Biochemist: The target is an ester cyclase from the Terrabacteria group: MDAHRNKQNLQRLYDEVMNDHRVDAADELITPDRPDHDPNLPPEFTEGREGFKRLFEMFIEAFPDLSFRNEHMVAEGDLVAAHSLMRGTHRGAFMGIPPTGRSFSVYASDVCRFTDDGLISEHWGVFDMGSLMGQLGVSPPDRA

The starting nanobody, numbered sequentially along its chain, is: EVQLVESGGGLVQAGGSLRLSCVASGITEPLYLAAWYRQPPGNERDWVATIYVEQRYLADSVKGRFTVSRDNAKNTLYLQMNSLEPEDTATYYCWDLDLDIWGQGTLVTVSS

Predicted starting complex, target first:
């Protein structure tokens, strides 16, 4: 297992796509069919690499200064897990919610499986949406 | 072709209640990411509520008085409006954020 390369490739996703907002760089890092197992995402965002790109474009539109700082990254086998600090300022509409001008800082976790060639082939993730919305001044969510 | 049709608006006295419906036709997926907006007379559209999968968010001005819900079997988004105030007078619109389509709106008038 090449855990060091897989960790470097996940860090590259953070640097190029998630922090520099070069969404198309995902084409070099993520397999086309990559399943996403976040149970809180609608199907539009879980369907492969294009689903990831649509989700991230929504976030960048709402938070043009969106950034992630990787706090911890560990690898075992073909899995890499990252614990990150996610920040942004609400300057565009987010899920229809108008910009509040407020900033947020929340934790996110990503677990990625890698191919033998070092591409992300499967994702389990979560971020603290409740705290994010609270920091923007939006009331805590209820279940639909 | 996907269409959203709002209904349930009308004239109501302050303190009253109304339930708005937004029926989606031509959709292949439930309304997982959808919202209610309202446009008061002479003003821009204001956000009222959002459903994101199983999470529901409400604007502070309506929290505790309004609730939003979805019935996937009927492809319908609801806005239950209680304790209505004259300031709630507006045309109410539903919006499917996934498809970026709007309904025609339904007028709610709250008299004192």
């Amino acid at each position: 297992m090449d855990a060091h390369r897989n960790k470097q490739n996940l860090q590259r996703l953070y640097d190029e796509v998630m922090n520099d907002h070069r969404v198309d760089a995902a084409d070099e890092l993520i397999t086309p069919d990559r399943p996403d197992h976040d149970p809180n995402l609608p199907p539009e965002f879980t369907e492969g690499r294009e689903g990831f790109k649509r989700l991230f474009e929504m976030f960048i539109e709402a938070f043009p200064d969106l950034s992630f700082r990787n706090e911890h990254m560990v690898a075992e086998g073909d899995l890499v897990a990252a614990h990150s600090l996610m920040r942004g300022t609400h300057r565009g509409a987010f899920m229809g919610i108008p910009p509040t001008g407020r900033s947020f800082s929340v934790y996110a976790s990503d677990v990625c499986r890698f191919t033998d060639d070092g591409l992300i082939s499967e994702h389990w993730g979560v971020f603290d949406m409740g705290s994010l919305m609270g920091q923007l001044g939006v009331s805590p969510p209820d279940r639909a | 072709e996907v269409q959203l049709v709002e209904s349930g608006g009308g004239l109501v006295q302050a303190g009253g209640s109304l339930r708005l419906s937004c029926v989606a036709s031509g959709i292949t997926e439930p309304l997982y990411l959808a919202a209610w907006y309202r446009q008061p007379p002479g003003n821009e559209r204001d956000w009222v509520a959002t459903i994101y999968v199983e999470q529901r968010y409400l604007a502070d001005s309506v929290k505790g008085r309004f609730t939003v819900s979805r019935d996937n079997a009927k492809n319908t988004l609801y806005l239950q409006m209680n304790s209505l105030e004259p300031e709630d007078t507006a045309t109410y619109y539903c919006w499917d954020l996934d498809l970026d389509i709007w309904g025609q709106g339904t007028l709610v008038t709250v008299s004192s």

Structural biologist: Every structure and binding outcome here is a computed prediction, not an experimental measurement.

Biochemist: The first design combines L58Y and D98M. The binder's L58, in CDR2, has no steady target contact. D98, in CDR3, forms a salt bridge with target R54 but lies against the like-charged E44. Is the predicted effect on affinity enhancing, neutral or detrimental?

Structural biologist: Enhancing, so both substitutions are kept. M98 packs against target E44 and F45, while Y58 makes no lasting contact. Relieving repulsion and adding nonpolar contact may outweigh the lost salt bridge, though neither substitution is tested alone.

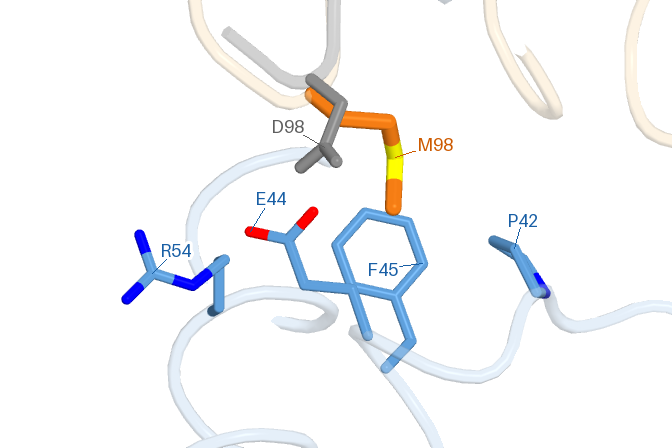
D98M beside target P42, E44, F45 and R54, with the old side chain gray, the new one orange and the target blue. Each close-up shows one of several predicted models, with close polar atoms joined by dashes; a bond that most other predictions lack is treated as absent in the text.

Biochemist: Next come Y57F and M98R. Y57, in CDR2, rests on target M95, I97, M133, V138 and P141, and M98 on E44 and F45. Is this predicted to at least match the best design so far?

Structural biologist: No, it falls far short, with no reliable binding pose. Arginine might suit target E44, but R54 is also nearby and could repel it. The two substitutions can't be separated here.

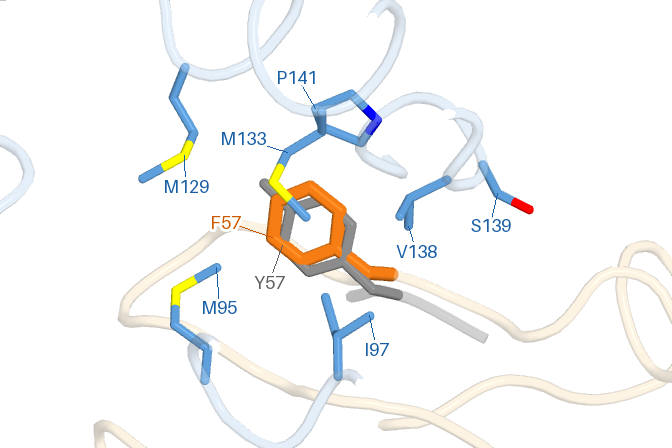
Y57F among target M95, I97, M133, V138 and P141.

Biochemist: Now pair Y57F with M98E, changing those same contacts. By your estimate, does that strengthen, weaken or preserve binding?

Structural biologist: It weakens it greatly, by this estimate, and the complex is again uncertain. Glutamate would put a negative charge back beside target E44, but Y57F could also contribute.

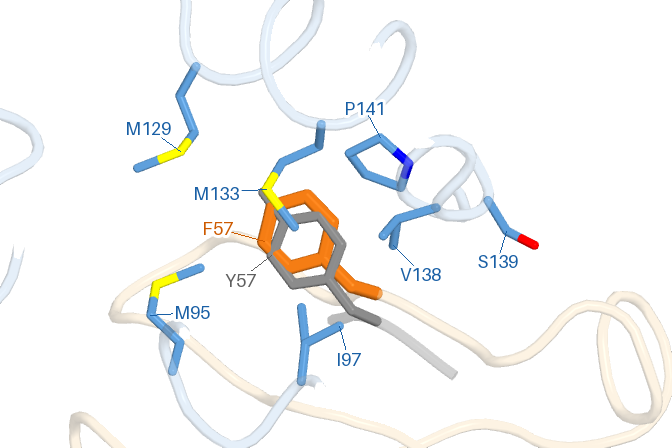
Y57F with target M95, I97, M129, M133 and V138.

Biochemist: Take Y57F alone, removing the hydroxyl from the ring on that nonpolar patch. I claim it is predicted to beat the best design so far. Do you agree?

Structural biologist: I disagree; it is predicted to bind worse. F57 keeps target M95, I97, M133 and V138 but loses P141, so tyrosine's extra reach seems useful. The drop is smaller than in either pairing, suggesting that both charges at binder position 98 add harm.

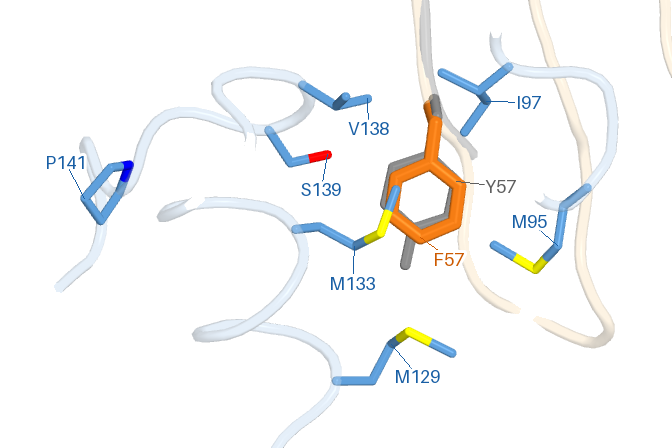
Y57F near target M133, V138, S139 and P141.

Biochemist: Consider E29Y, L33W and T50Y. In CDR1, E29 is near the like-charged target E47, and L33 touches target M95. T50, in CDR2, packs against M95 and hydrogen-bonds to its backbone. Would modelled binding get worse or better?

Structural biologist: Much worse, with no convincing pose. Two bulky rings may crowd target M95 and disrupt the backbone hydrogen bond, but I can't single out one substitution.

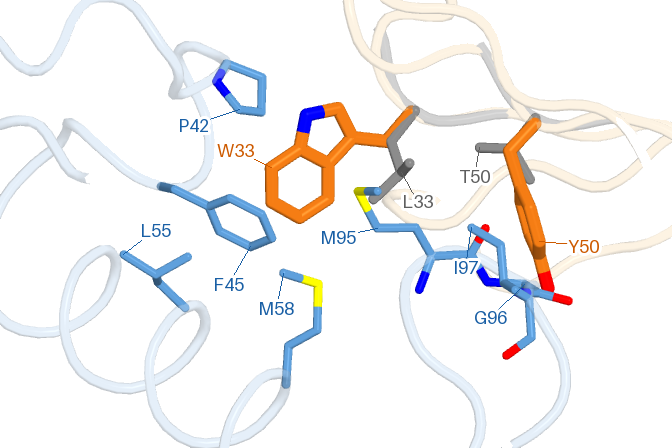
L33W and T50Y, laid onto the earlier design's pose, near target F45, M95 and G96.

Biochemist: How would you classify Y52I, V53I and Y57Q together? In CDR2, Y52 hydrogen-bonds to the backbone of target N40 and touches P42 and M95. V53 also touches P42, and Y57 covers the patch around target I97.

Structural biologist: Strongly detrimental in the prediction, which cannot place the binder reliably. Removing two aromatic rings probably strips away much of the packing around target M95.

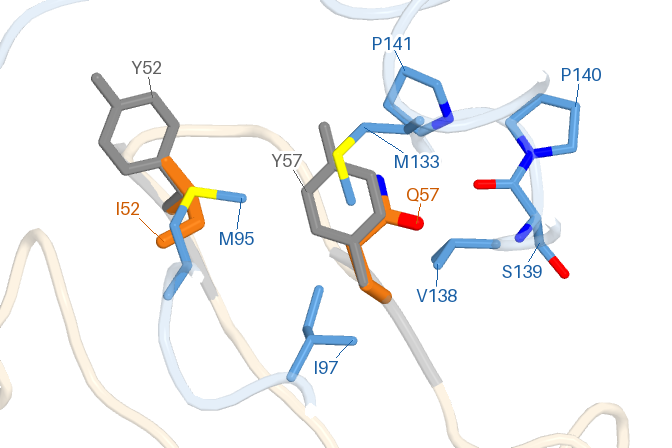
Y57Q and Y52I, laid onto the earlier design's pose, near target M95, I97, M133 and P141.

Biochemist: The binder's Y32, in CDR1, lies against target P42 and P43. Does Y32W reach the level of the best design so far?

Structural biologist: Yes, it about matches it in predicted binding, though it isn't kept. W32 meets the same prolines. Aromatic faces pack well against proline rings, and either one apparently serves.

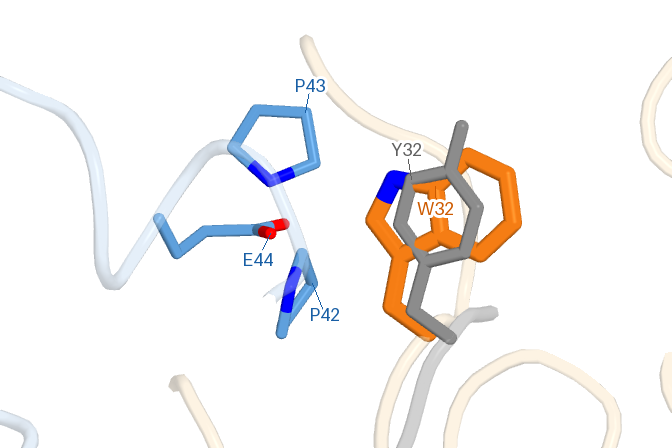
Y32W beside target P42, P43 and E44.

Biochemist: What is your estimate for Y32V, T50D and Y52F? Y32 sits on those prolines, T50 bonds to the backbone of target M95, and Y52 meets N40, P42 and M95.

Structural biologist: Binding weakens sharply, by this estimate, and no dependable pose emerges. Aspartate beside target M95 could be costly to bury, and valine offers the prolines less surface, but the cause isn't isolated.

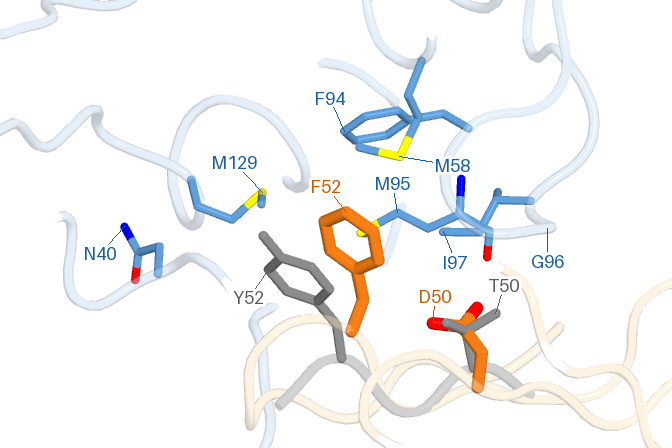
Y52F and T50D, laid onto the earlier design's pose, near target N40, M95 and G96.

Biochemist: The binder's R56, in CDR2, touches target A144. My claim is that R56P improves predicted binding. Do you agree?

Structural biologist: I disagree; it comes out about equal and isn't adopted. P56 touches target P141 instead, while the binder's K63 loses its hydrogen bond to target S139. Those changes may offset each other.

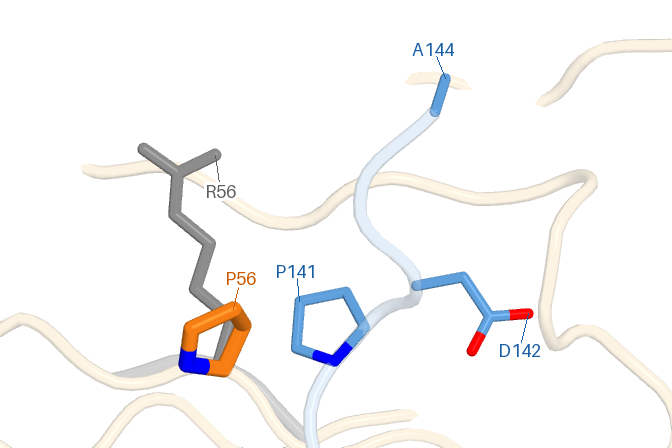
R56P beside target P141, D142 and A144.

Biochemist: Suppose we combine Y32T, E54R and Y57F. Y32 rests on the target's proline pair, Y57 on its nonpolar patch, and E54, in CDR2, makes a backbone-to-backbone hydrogen bond with target A144. Would binding be worse or better?

Structural biologist: Worse, as modelled. T32 only grazes target P42, P43 and E44, and F57 again misses P141. The binder's R54 bonds to the backbone of target P39, Q55 gains target M129, and E29 escapes the repulsion from target E47. These gains apparently don't cover the lost packing.

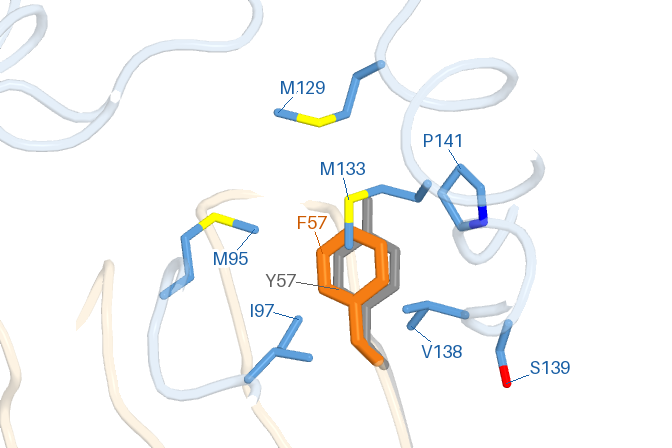
Y57F surrounded by target M95, I97, M133, V138 and P141.

Biochemist: E54D shortens the binder residue whose backbone bonds to target A144. Is that enhancing, neutral or detrimental?

Structural biologist: It is predicted to be neutral, and E54 stays. D54 keeps the bond, as you might expect when it doesn't involve the side chain.

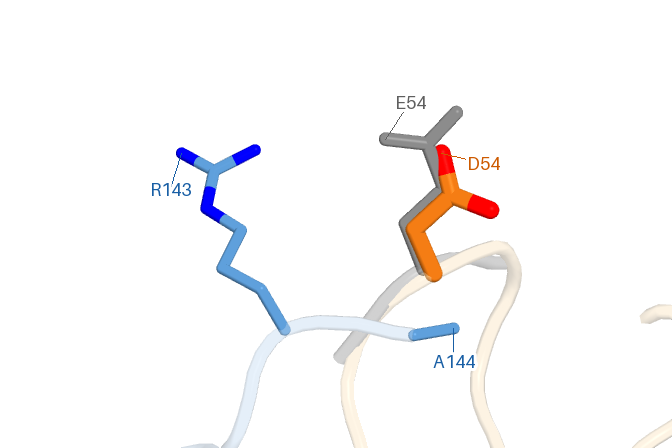
E54D beside target R143 and A144.

Biochemist: Now take Y32P, Y52E and R56Y. Y32 contacts target P42 and P43, Y52 contacts N40, P42 and M95, and R56 contacts A144. Does this hold up against the best design so far?

Structural biologist: No, predicted binding falls far below it, without a credible pose. Both rings flanking target P42 are gone, and glutamate brings charge to a nonpolar surface. Either change might be responsible, and R56Y can't be excluded.

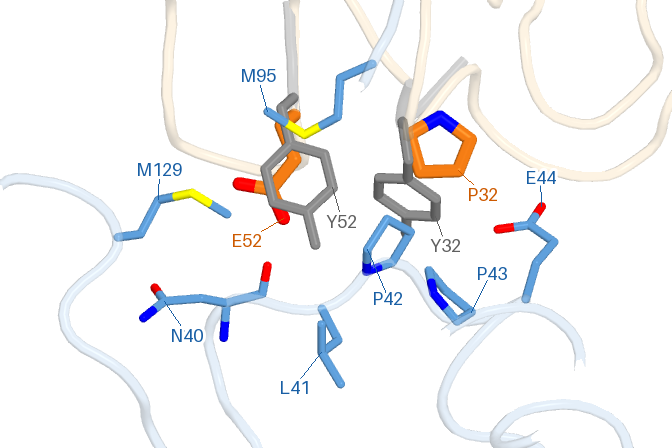
Y52E and Y32P near target N40, P42, P43 and M95.

Biochemist: The binder's L33 and T50 both touch target M95, with T50 bonding to its backbone. Do you estimate that L33D with T50E strengthens, weakens or preserves binding?

Structural biologist: It weakens it severely, by this estimate, leaving the binder's placement uncertain. Two carboxylates would probably have to shed water against a methionine, with little compensation.

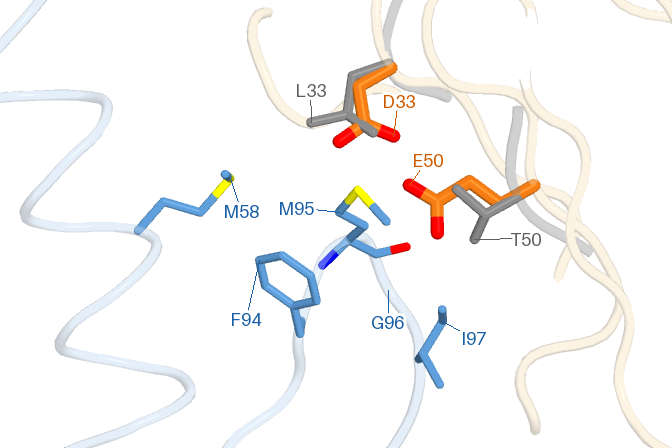
T50E and L33D, laid onto the earlier design's pose, near target F94, M95 and G96.

Biochemist: V53 touches target P42, and E54 bonds to the backbone of target A144. I claim V53L with E54T gives a better predicted binder. Do you agree?

Structural biologist: I disagree; they are computed to be about level, so neither substitution is kept. L53 extends to target N40 and L41, and T54 retains the backbone bond. The binder's framework Y37 stops packing against target G96, which may cancel any gain.

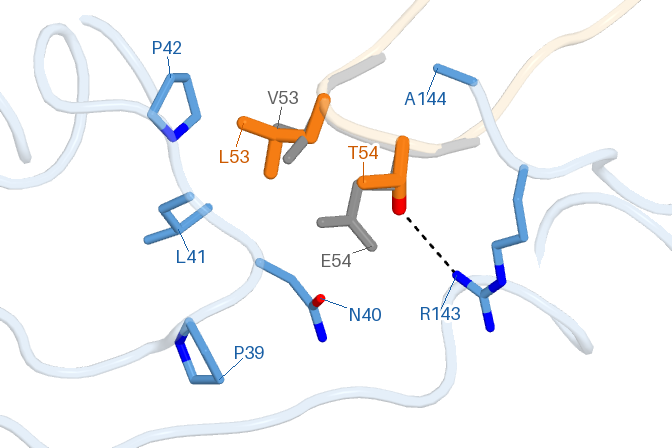
V53L and E54T near target N40, L41, P42 and A144.

Biochemist: Y57 spans target M95, I97, M133, V138 and P141. Would Y57D make binding worse or better?

Structural biologist: Far worse in the prediction, which finds no trustworthy pose. This single substitution replaces a broad ring with a short, charged group, likely a poor partner for such a greasy surface.

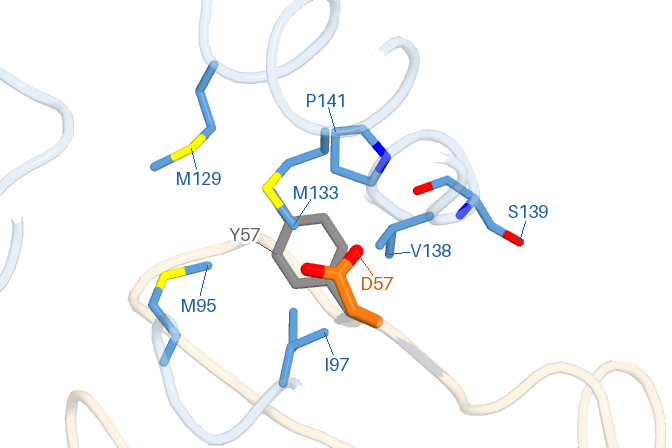
Y57D, laid onto the earlier design's pose, near target M95, I97, M133 and V138.

Biochemist: How would you classify Y52F alone? Y52 packs against target P42 and M95 and hydrogen-bonds to the backbone of N40.

Structural biologist: It is predicted to be enhancing, and it carries forward. F52 loses the hydrogen bond but adds target L41 and F45 to P42 and M95. The ring seems to settle better without its hydroxyl. That also points to Y32V or T50D as the trouble in the earlier combination.

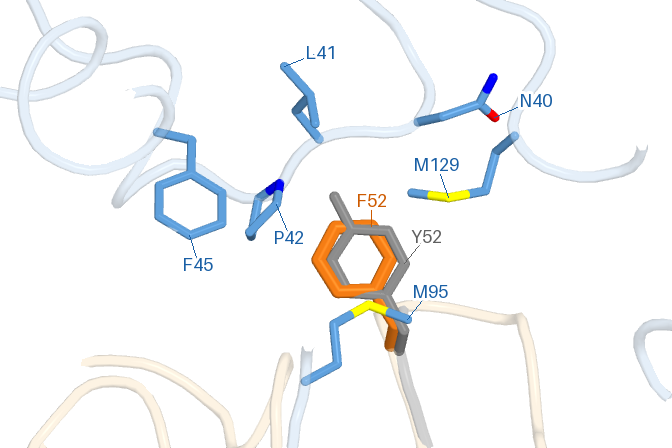
Y52F among target N40, L41, P42, F45 and M95.

Biochemist: Consider T50S, Q55V and Y58H, all in CDR2. T50 packs against target M95 and bonds to its backbone, Q55 touches P141, and Y58 now brushes S139 and D142. Does this match the best design so far?

Structural biologist: No, it is predicted to fall short. V55 and H58 make much the same contacts as before. S50 keeps the hydrogen bond but loses the packing, and the binder's L33 shifts from target M95 to P42 and F45. Binder E54 regains its backbone bond to target A144. Threonine's methyl group may matter, though it isn't tested separately.

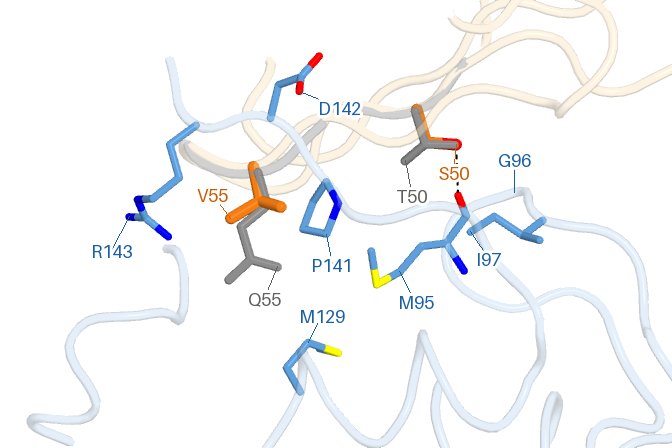
T50S and Q55V near target M95, G96 and P141.

Biochemist: What is your estimate for Y32W, L33S and L97H? Y32 lies on target P42 and P43, while L33 and the CDR3 residue L97 both touch target M95.

Structural biologist: Binding strengthens, by this estimate, and all three are kept. W32 stays on the prolines, S33 has no steady contact, and H97 reaches target M58. The binder's V53 gains target L41, and its W95 gains G96. Y32W alone was neutral earlier, so the benefit may come from repacking around positions 33 and 97, but no one substitution can take the credit.

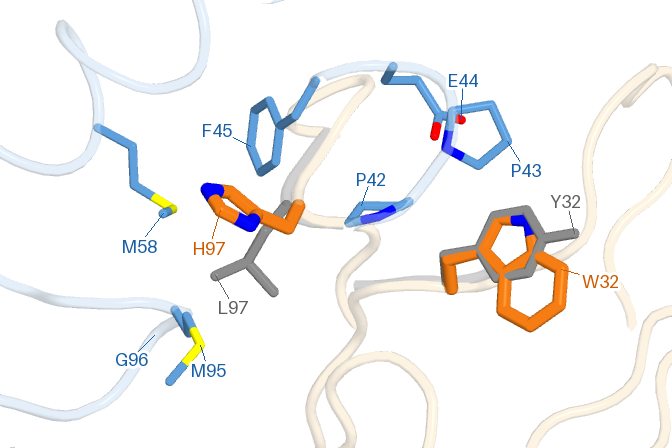
Y32W and L97H near target P42, P43, M58 and M95.

Biochemist: Which design is best overall?

Structural biologist: That one, carrying Y32W, L33S, Y52F, L58Y, L97H and D98M. It is predicted to bind far better than the start, with a confidently modelled interface. Its sequence is: EVQLVESGGGLVQAGGSLRLSCVASGITEPLWSAAWYRQPPGNERDWVATIFVEQRYYADSVKGRFTVSRDNAKNTLYLQMNSLEPEDTATYYCWDHMLDIWGQGTLVTVSS

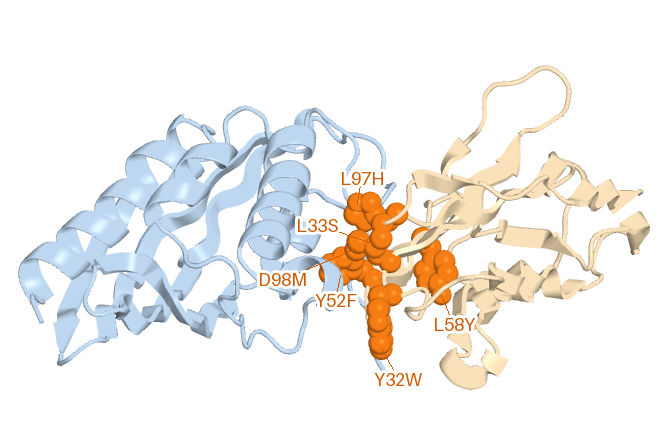
The whole final complex, with the target pale blue, the binder pale orange and side chains that differ from the start as orange spheres.

Biochemist: So what does this target want from a binder?

Structural biologist: The predictions favor aromatic and nonpolar cover for the target's L41 to F45 stretch and its M95 to P98 loop. On the binder, that means tyrosine or tryptophan at 32 against the prolines, phenylalanine at 52 between target P42 and M95, and tyrosine at 57 reaching to P141. Uncharged methionine suits position 98, beside target E44 and F45.

The best model also keeps binder T50 and Y37 bonded to the backbone of target M95 and G96, with binder W47 and W95 packing on that loop and H97 on target M58. Binder positions 53, 54 and 56 appear more forgiving. The predictions disfavor losing the ring at 57, charge at 98, and combinations that strip the rings from 32 and 52 or put acidic or bulky residues at 33 and 50.